The surface this nanobody covered on its target, a YARHG domain-containing protein from Alphaproteobacteria, was mostly loop, with a stretch of helix alongside. It offered a mix of hydrophobic side chains, exposed backbone, glutamines and acidic residues.

Target sequence: MTRFTSKLLVPFTLLMIAAGLWQVGGPGQARMEQRDDRRMQDLQNLAAYLICDAREAPQAHCGTQPRQTDRFTQEPFTISETQVCANFEQPERIAELFGAQVSNGCLALK

Starting nanobody: EVQLVESGGGLVQAGGSLRLSCVASGIITDFLQMAWYRQPPGNERDWVATIYKKVTFYADSVKGRFTVSRDNAKNTLYLQMNSLEPEDTATYYCWDTNRKIWGQGTLVTVSS

Backbone model:
């Protein structure tokens, strides 16, 4: 009885672990989410810097200049008069997390 | 169709300076995001500097030594390179981010 029960326990435990990894998306999904989270931080810093620079008064200082490129692909973030944009791997997740601040991978500069 | 033509590359001794030019066949405005890239021999193309309006951004490896500027009246983007090092040896490319156009490149060789 113990040998039979032990033989079922290990495969069942491995199946539960595999099912758990399936539900959370695994290591590849976590890395995509981490890259997009850092892109969002970099994009927010760039937007804040550009807004500050556009309003510079005689006593204003805008702090350390942020990076202008995607740290993973080295492509420049796109800058226009009204917005800054990044290429997110999962833009729908970013839109869910940040709501109205982000539209189609872009932050407004107003 | 707009074309970008780089010039001003050449051979220079370490510690020297060089000014690159990128002339566009079309109109350049302050609202164009333009950039310089470089490709060292046998390596991938690396970002060097970006200009948008009067705001400039630089790669850490060139910050303080290189200056990007633009003359819209001449449709020209510039890269002033000072305190050159052998590691700066590369083909330098002009990039128009909005139109997604590359120039043909200009070779810079820095000797020790």
């Amino acid at each position: 009885m113990t040998r039979f029960t032990s033989k079922l326990l290990v495969p069942f435990t491995l199946l539960m672990i595999a099912a758990g990894l399936w539900q959370v998306g695994g290591p590849g999904q976590a890395r995509m989410e981490q890259r997009d989270d850092r892109r969002m931080q970099d994009l927010q810093n760039l937007a804040a810097y550009l807004i500050c620079d556009a309003r510079e008064a005689p006593q204003a200082h805008c702090g350390t200049q942020p990076r202008q490129t995607d740290r993973f692909t080295q492509e420049p973030f796109t800058i226009s008069e009204t917005q800054v944009c990044a290429n997110f791997e999962q833009p729908e997740r970013i839109a869910e997390l940040f709501g109205a601040q982000v539209s189609n991978g872009c932050l407004a500069l107003k | 169709e707009v074309q970008l033509v780089e010039s001003g590359g050449g051979l220079v001794q370490a510690g020297g300076s060089l000014r690159l030019s990128c002339v566009a066949s079309g109109i350049i405005t302050d609202f164009l995001q333009m950039a310089w890239y470089r490709q060292p021999p046998g390596n991938e193309r690396d970002w060097v500097a970006t200009i948008y309006k009067k705001v400039t951004f630089y790669a850490d490896s060139v910050k303080g030594r290189f200056t990007v500027s633009r003359d819209n009246a001449k449709n020209t983007l510039y890269l002033q390179m000072n305190s050159l090092e052998p590691e700066d040896t590369a083909t330098y490319y002009c990039w128009d981010t909005n139109r997604k156009i590359w120039g043909q490149g200009t070779l810079v060789t820095v000797s020790s």

Residues are numbered sequentially along each chain, without an antibody numbering scheme. Every structure here was modelled, and every effect on binding was computed from those models rather than measured.

At the start, the binder met the target through CDR1 (F31, Q33), CDR2 (T50, Y52, T56, F57) and the framework (Y37, W47). Each mutant was built on, and compared with, the best design so far, called the working design.

## Mutant 1: V55L

The binder's V55, in CDR2, only grazed the target's Y49, D53 and Q65. The predicted verdict on V55L was an improved binder, and it became the working design. Leucine settled against the target's D53, so its extra reach probably turned a glancing contact into a steady one.

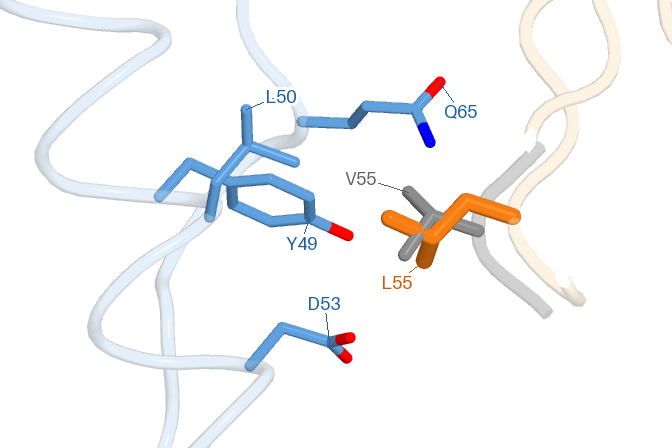
V55L beside the target's Y49, L50, D53 and Q65, with the old side chain in gray, the new one in orange and target residues in blue. Dashes in these pictures mark polar contacts in a single prediction; the text counts only contacts that most of the models share.

## Mutant 2: L32N+L55T

The binder's L32, in CDR1, had no lasting contact with the target, while L55 rested on the target's D53. In the L32N+L55T mutant, modelled binding was about as strong as in the working design, which stayed unchanged. N32 found no partner either, but T55 hydrogen-bonded to D53. A polar contact may have stood in for leucine's packing, though the swaps were not tested separately.

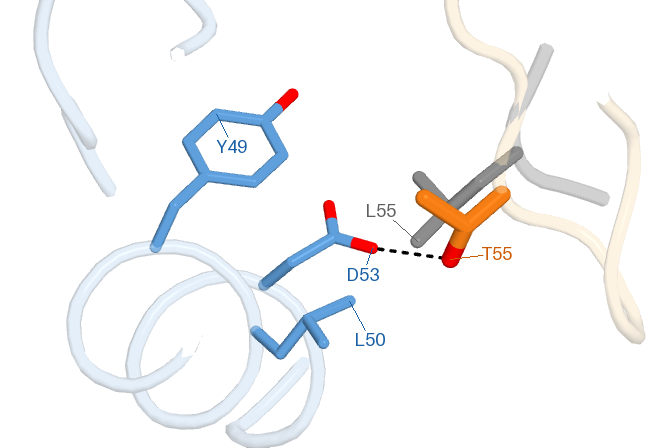
L55T with the target's Y49, L50 and D53.

## Mutant 3: Y52R

In CDR2, Y52 lay against the target's I79 and S80 and hydrogen-bonded to the backbone of its E81. The bottom line on Y52R was far poorer predicted binding, and the swap was dropped. The complex could not be modelled reliably, leaving no new contacts to read. A flexible, charged arginine was probably a poor substitute for a flat ring, even with an acidic residue nearby.

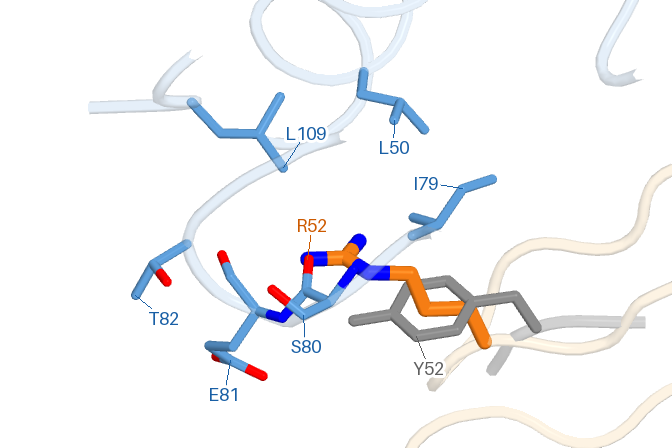
Y52R among target residues including L50, I79, S80 and E81.

## Mutant 4: Q33Y

Q33, in CDR1, hydrogen-bonded to the target's backbone at F77 and I79 and also leaned on I79. Q33Y was computed to be strongly unfavorable, so glutamine stayed. No dependable binding arrangement emerged. Glutamine's amide can both donate and accept hydrogen bonds along an exposed backbone, a pairing that the bulkier tyrosine presumably could not reproduce.

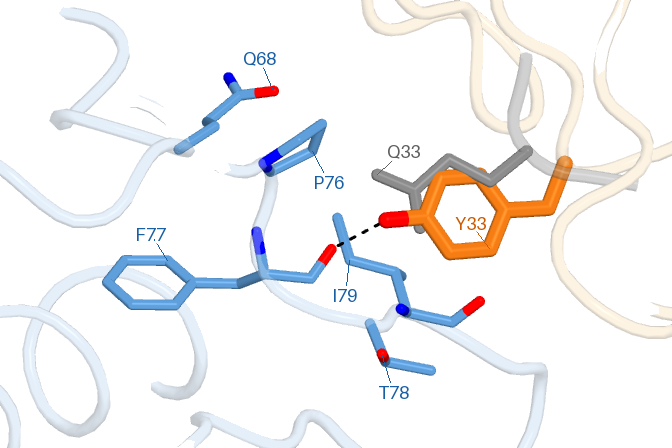
Q33Y with the target's Q68 and P76 through I79.

## Mutant 5: F31E+Y52H

The binder's F31 touched the target's E81, and Y52 engaged the target's stretch from I79 to E81. Predicted binding with F31E+Y52H worsened sharply, and neither swap was kept. The binder's placement became uncertain. Histidine's smaller ring may have covered too little surface, or the new glutamate may have been repelled by E81, but the pair could not separate these explanations.

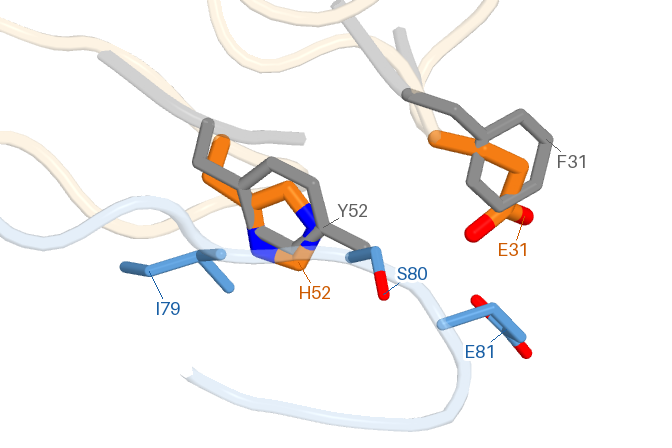
F31E+Y52H with the target's I79, S80 and E81.

## Mutant 6: L55K

The binder's L55 sat against the target's acidic D53. When L55K was introduced, the forecast for binding was severe impairment, and leucine remained. A salt bridge might have seemed within reach, but there was no trustworthy model of the complex to show one. Since leucine and threonine had both been tolerated, lysine was perhaps too long, or its charge too costly to bury.

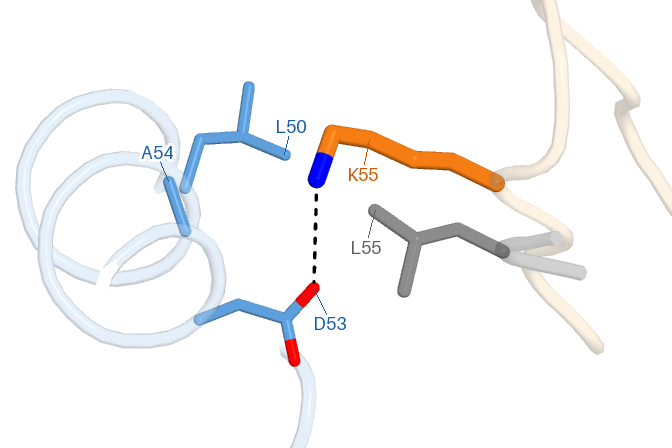
L55K near the target's L50, D53 and A54.

## Mutant 7: F57L

F57, in CDR2, nestled against the target's L46, Q65 and Q68. The computed verdict on F57L was an impaired binder, and it was set aside.

Leucine touched the target's Q68 and T69 instead, and the interface shifted. The binder's Y37 lost the target's P76, and its T50 lost Q68. In exchange, the binder's W47, K53 and N98 reached the target's P76, D53 and I79 backbone, respectively. Those gains apparently did not make up for losing the ring and the contacts around it.

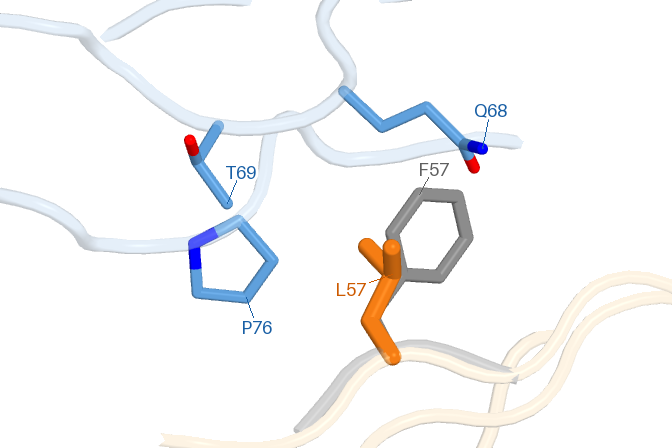
F57L with the target's Q68, T69 and P76, the old binder laid onto the new pose.

## Mutant 8: Y52K

The binder's Y52 still covered the target's I79 and S80 and bonded to the E81 backbone. In the Y52K mutant, the predicted grip on the target was far weaker than in the working design, so tyrosine stayed. As with arginine, no reliable complex emerged, suggesting again that a long, positive chain could not replace a broad aromatic face.

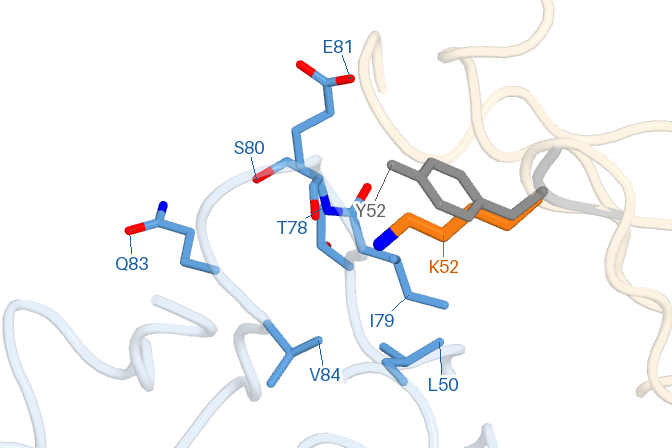
Y52K laid onto the earlier design's pose, with target residues including L50, I79, S80 and E81.

## Mutant 9: F31D

The ring of the binder's F31 rested on the target's E81. The bottom line on F31D was that predicted binding was essentially unaffected, and the swap was not carried forward. Aspartate put a negative charge near E81, and the binder's Q33 lost its packing against the target's I79. The contacts did not explain why this cost so little, but the ring at position 31 seemed dispensable.

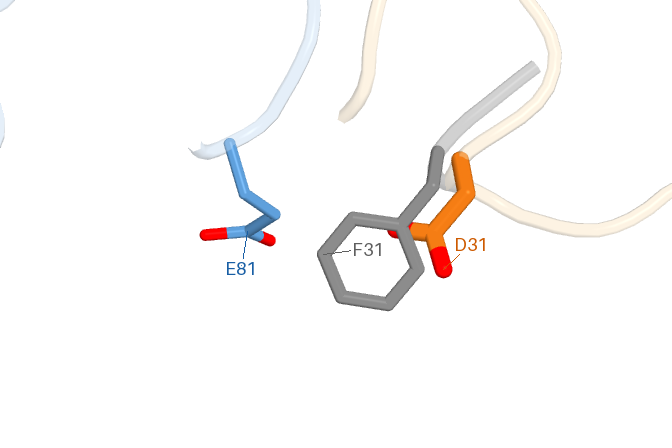
F31D next to the target's E81.

## Mutant 10: Y52W

The binder's Y52 combined packing against the target's I79 and S80 with a hydrogen bond to the E81 backbone. Y52W was computed to be favorable and joined V55L in the working design. Tryptophan gave up the hydrogen bond but spread across I79, S80 and E81, while the binder's F57 also reached I79. A larger aromatic surface seemed to matter more here than tyrosine's hydroxyl.

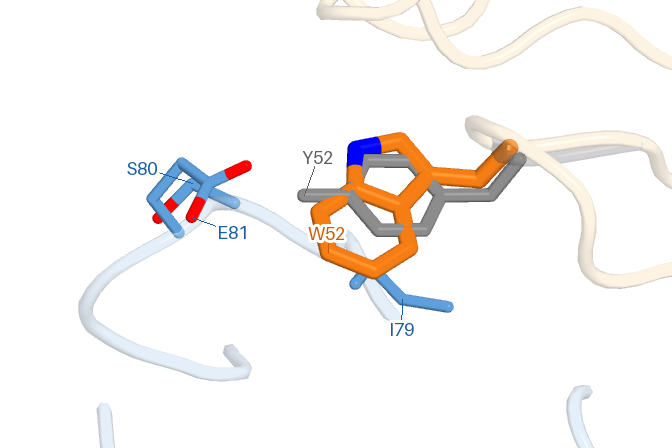
Y52W with the target's I79, S80 and E81.

## Mutant 11: W52Y+L55I

The binder's W52 now spanned the target's I79 to E81, and L55 met the target's D53. Modelled binding with W52Y+L55I worsened, and the pair was discarded.

Isoleucine still touched D53, and tyrosine hydrogen-bonded to the backbone of S80 and E81. Among other shifts, the binder's K53 lost a salt bridge to E81 and its F57 lost I79. Undoing the tryptophan swap was a plausible cause, although isoleucine may have contributed.

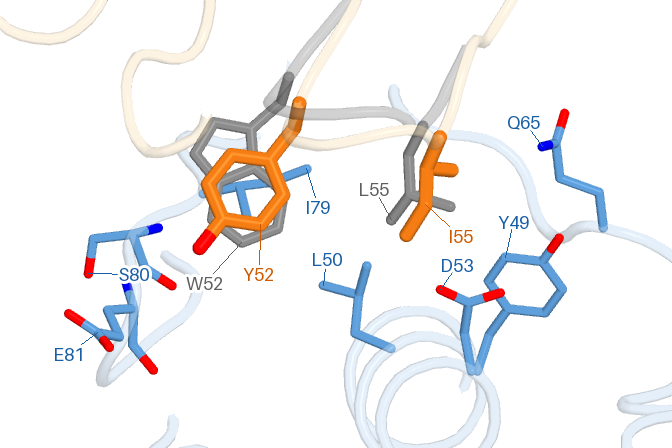
W52Y+L55I with target residues including D53, I79, S80 and E81.

## Mutant 12: I28G+T97V

I28, in CDR1, made no consistent contact, and T97, in CDR3, only brushed the target's P76 and T78. When I28G+T97V was introduced, the forecast for binding was improvement, and both swaps entered the working design.

V97 pressed against P76, while G28 stayed out of contact. The binder's W52 traded the target's E81 for L50, its F31 left E81, and its F57 left I79. Valine replaces threonine's hydroxyl with a methyl group, which may have suited proline's nonpolar ring, while glycine may have let CDR1 relax. Neither swap could be credited alone.

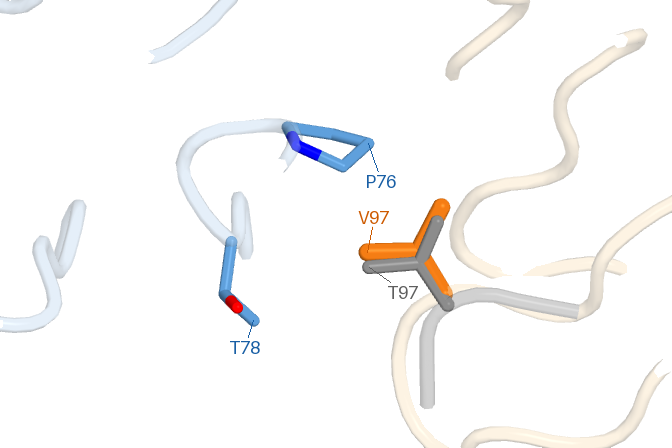
T97V with the target's P76 and T78.

## Mutant 13: D30N+F31L

By now, neither D30 nor F31 in CDR1 held a stable contact with the target. The predicted verdict on D30N+F31L was a roughly equivalent binder, and the working design stood. Neither replacement engaged the target, which probably explained the lack of effect.

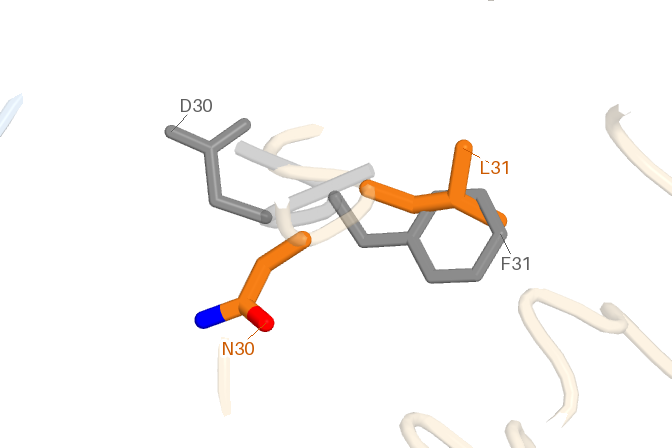
D30N+F31L, with no target residue close enough to draw.

## Mutant 14: F57S

The binder's F57 still lay across the target's L46, Q65 and Q68. In the F57S mutant, computed binding was far weaker than in the working design, so phenylalanine stayed.

Serine kept only Q68. The binder's T56 and N98 gained hydrogen bonds, but its Y37 and D46 lost theirs to the target's Q74, and Y37 also left P76. Taken with F57L, this suggested that the large ring helped hold the framework in position on the target.

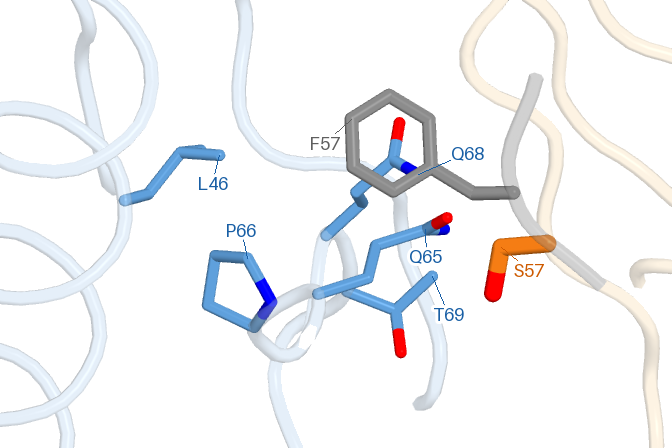
F57S with the target's L46, Q65, P66, Q68 and T69.

## Mutant 15: L32K

The binder's L32 had no regular partner on the target. The bottom line on L32K was little change in expected binding, and it was not adopted. Lysine made no lasting contact either, which likely let the position tolerate a charge. The binder's W52 lost touch with the target's L50 at no evident cost.

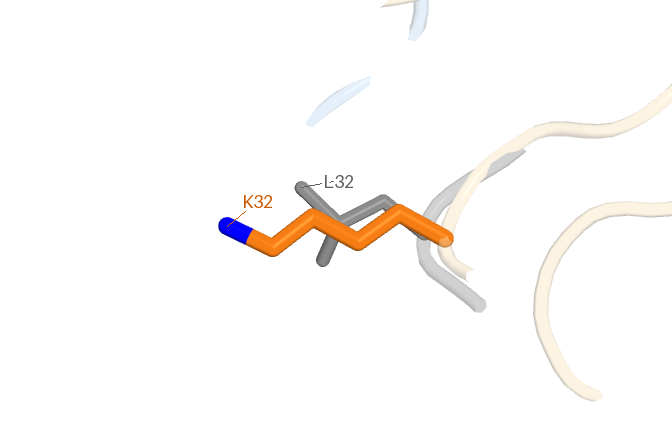
L32K, with no target residue near enough to show.

## Mutant 16: K53I+F57H

In CDR2, K53 formed a salt bridge with the target's E81, and F57 covered the target's L46, Q65 and Q68. K53I+F57H was predicted to be strongly unfavorable and was rejected. The binder could not be placed with any certainty. Losing the charge pair or making the ring smaller and more polar could each have hurt, and the latter fit the earlier swaps at position 57.

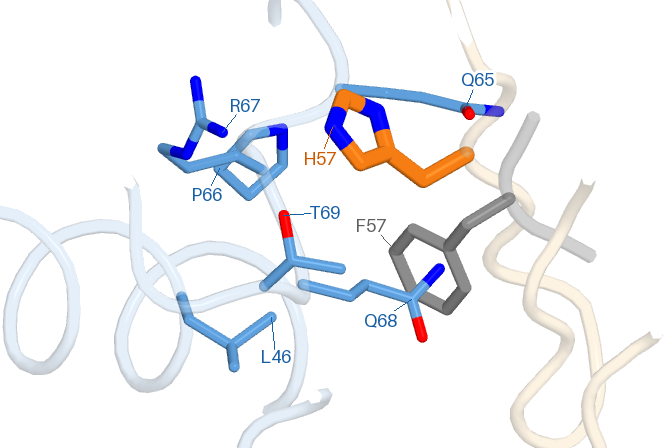
F57H with the target's L46 and Q65 through T69.

## Mutant 17: D30N

The binder's D30 had no persistent contact with the target. Predicted binding with D30N held about level, and the working design was retained. Asparagine also stayed unengaged, suggesting that this charge mattered little to the interface.

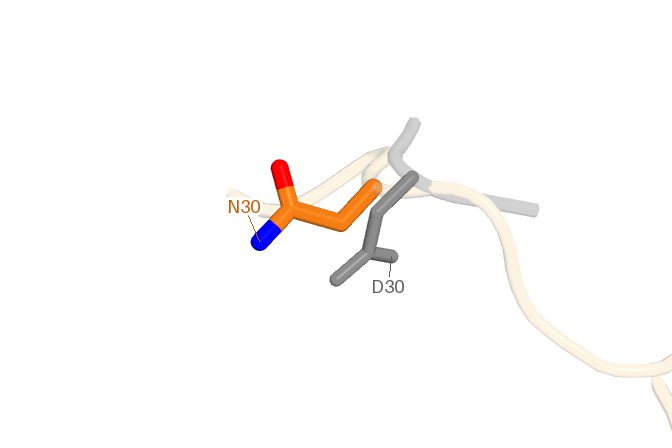
D30N, with no target residue lying close enough to appear.

## The resulting design

The best design overall carried I28G+Y52W+V55L+T97V. Its predicted binding was far better than the starting nanobody's, with moderate confidence in the modelled interface.

Final sequence: EVQLVESGGGLVQAGGSLRLSCVASGIGTDFLQMAWYRQPPGNERDWVATIWKKLTFYADSVKGRFTVSRDNAKNTLYLQMNSLEPEDTATYYCWDVNRKIWGQGTLVTVSS

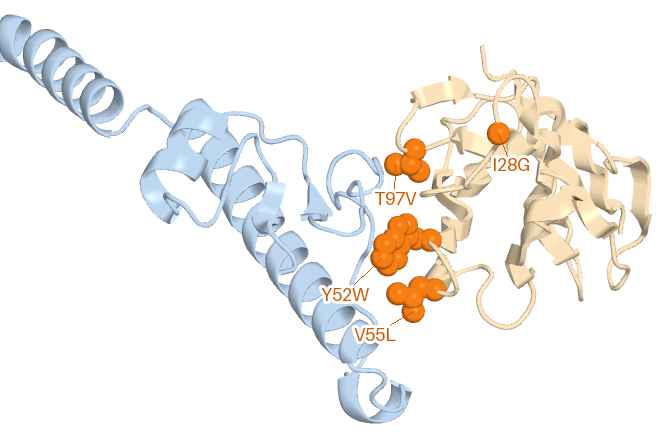
The whole final complex, with the target in pale blue, the binder in pale orange and the side chains that differ from the start as orange spheres.

## What this target wants

The predictions favored two large aromatic residues in CDR2: tryptophan at 52, over the target's L50, I79 and S80, and phenylalanine at 57, against its L46, Q65 and Q68. They also favored keeping glutamine at 33 to pair with the target's backbone at F77 and I79. Position 55 suited an uncharged residue in steady contact with the target's D53, either leucine or possibly threonine. Valine at 97, on the target's P76, was favored together with glycine at 28.

Around these, the binder's K53 paired with the target's E81, while its Y37, D46, W47, T50 and T56 made loop contacts whose importance went untested. Binder positions 30 to 32 tolerated several swaps without gain. The changes to avoid, by these predictions, were tyrosine at 33, smaller side chains at 57, and long positive ones at 52 or 55, however inviting the target's nearby acids looked.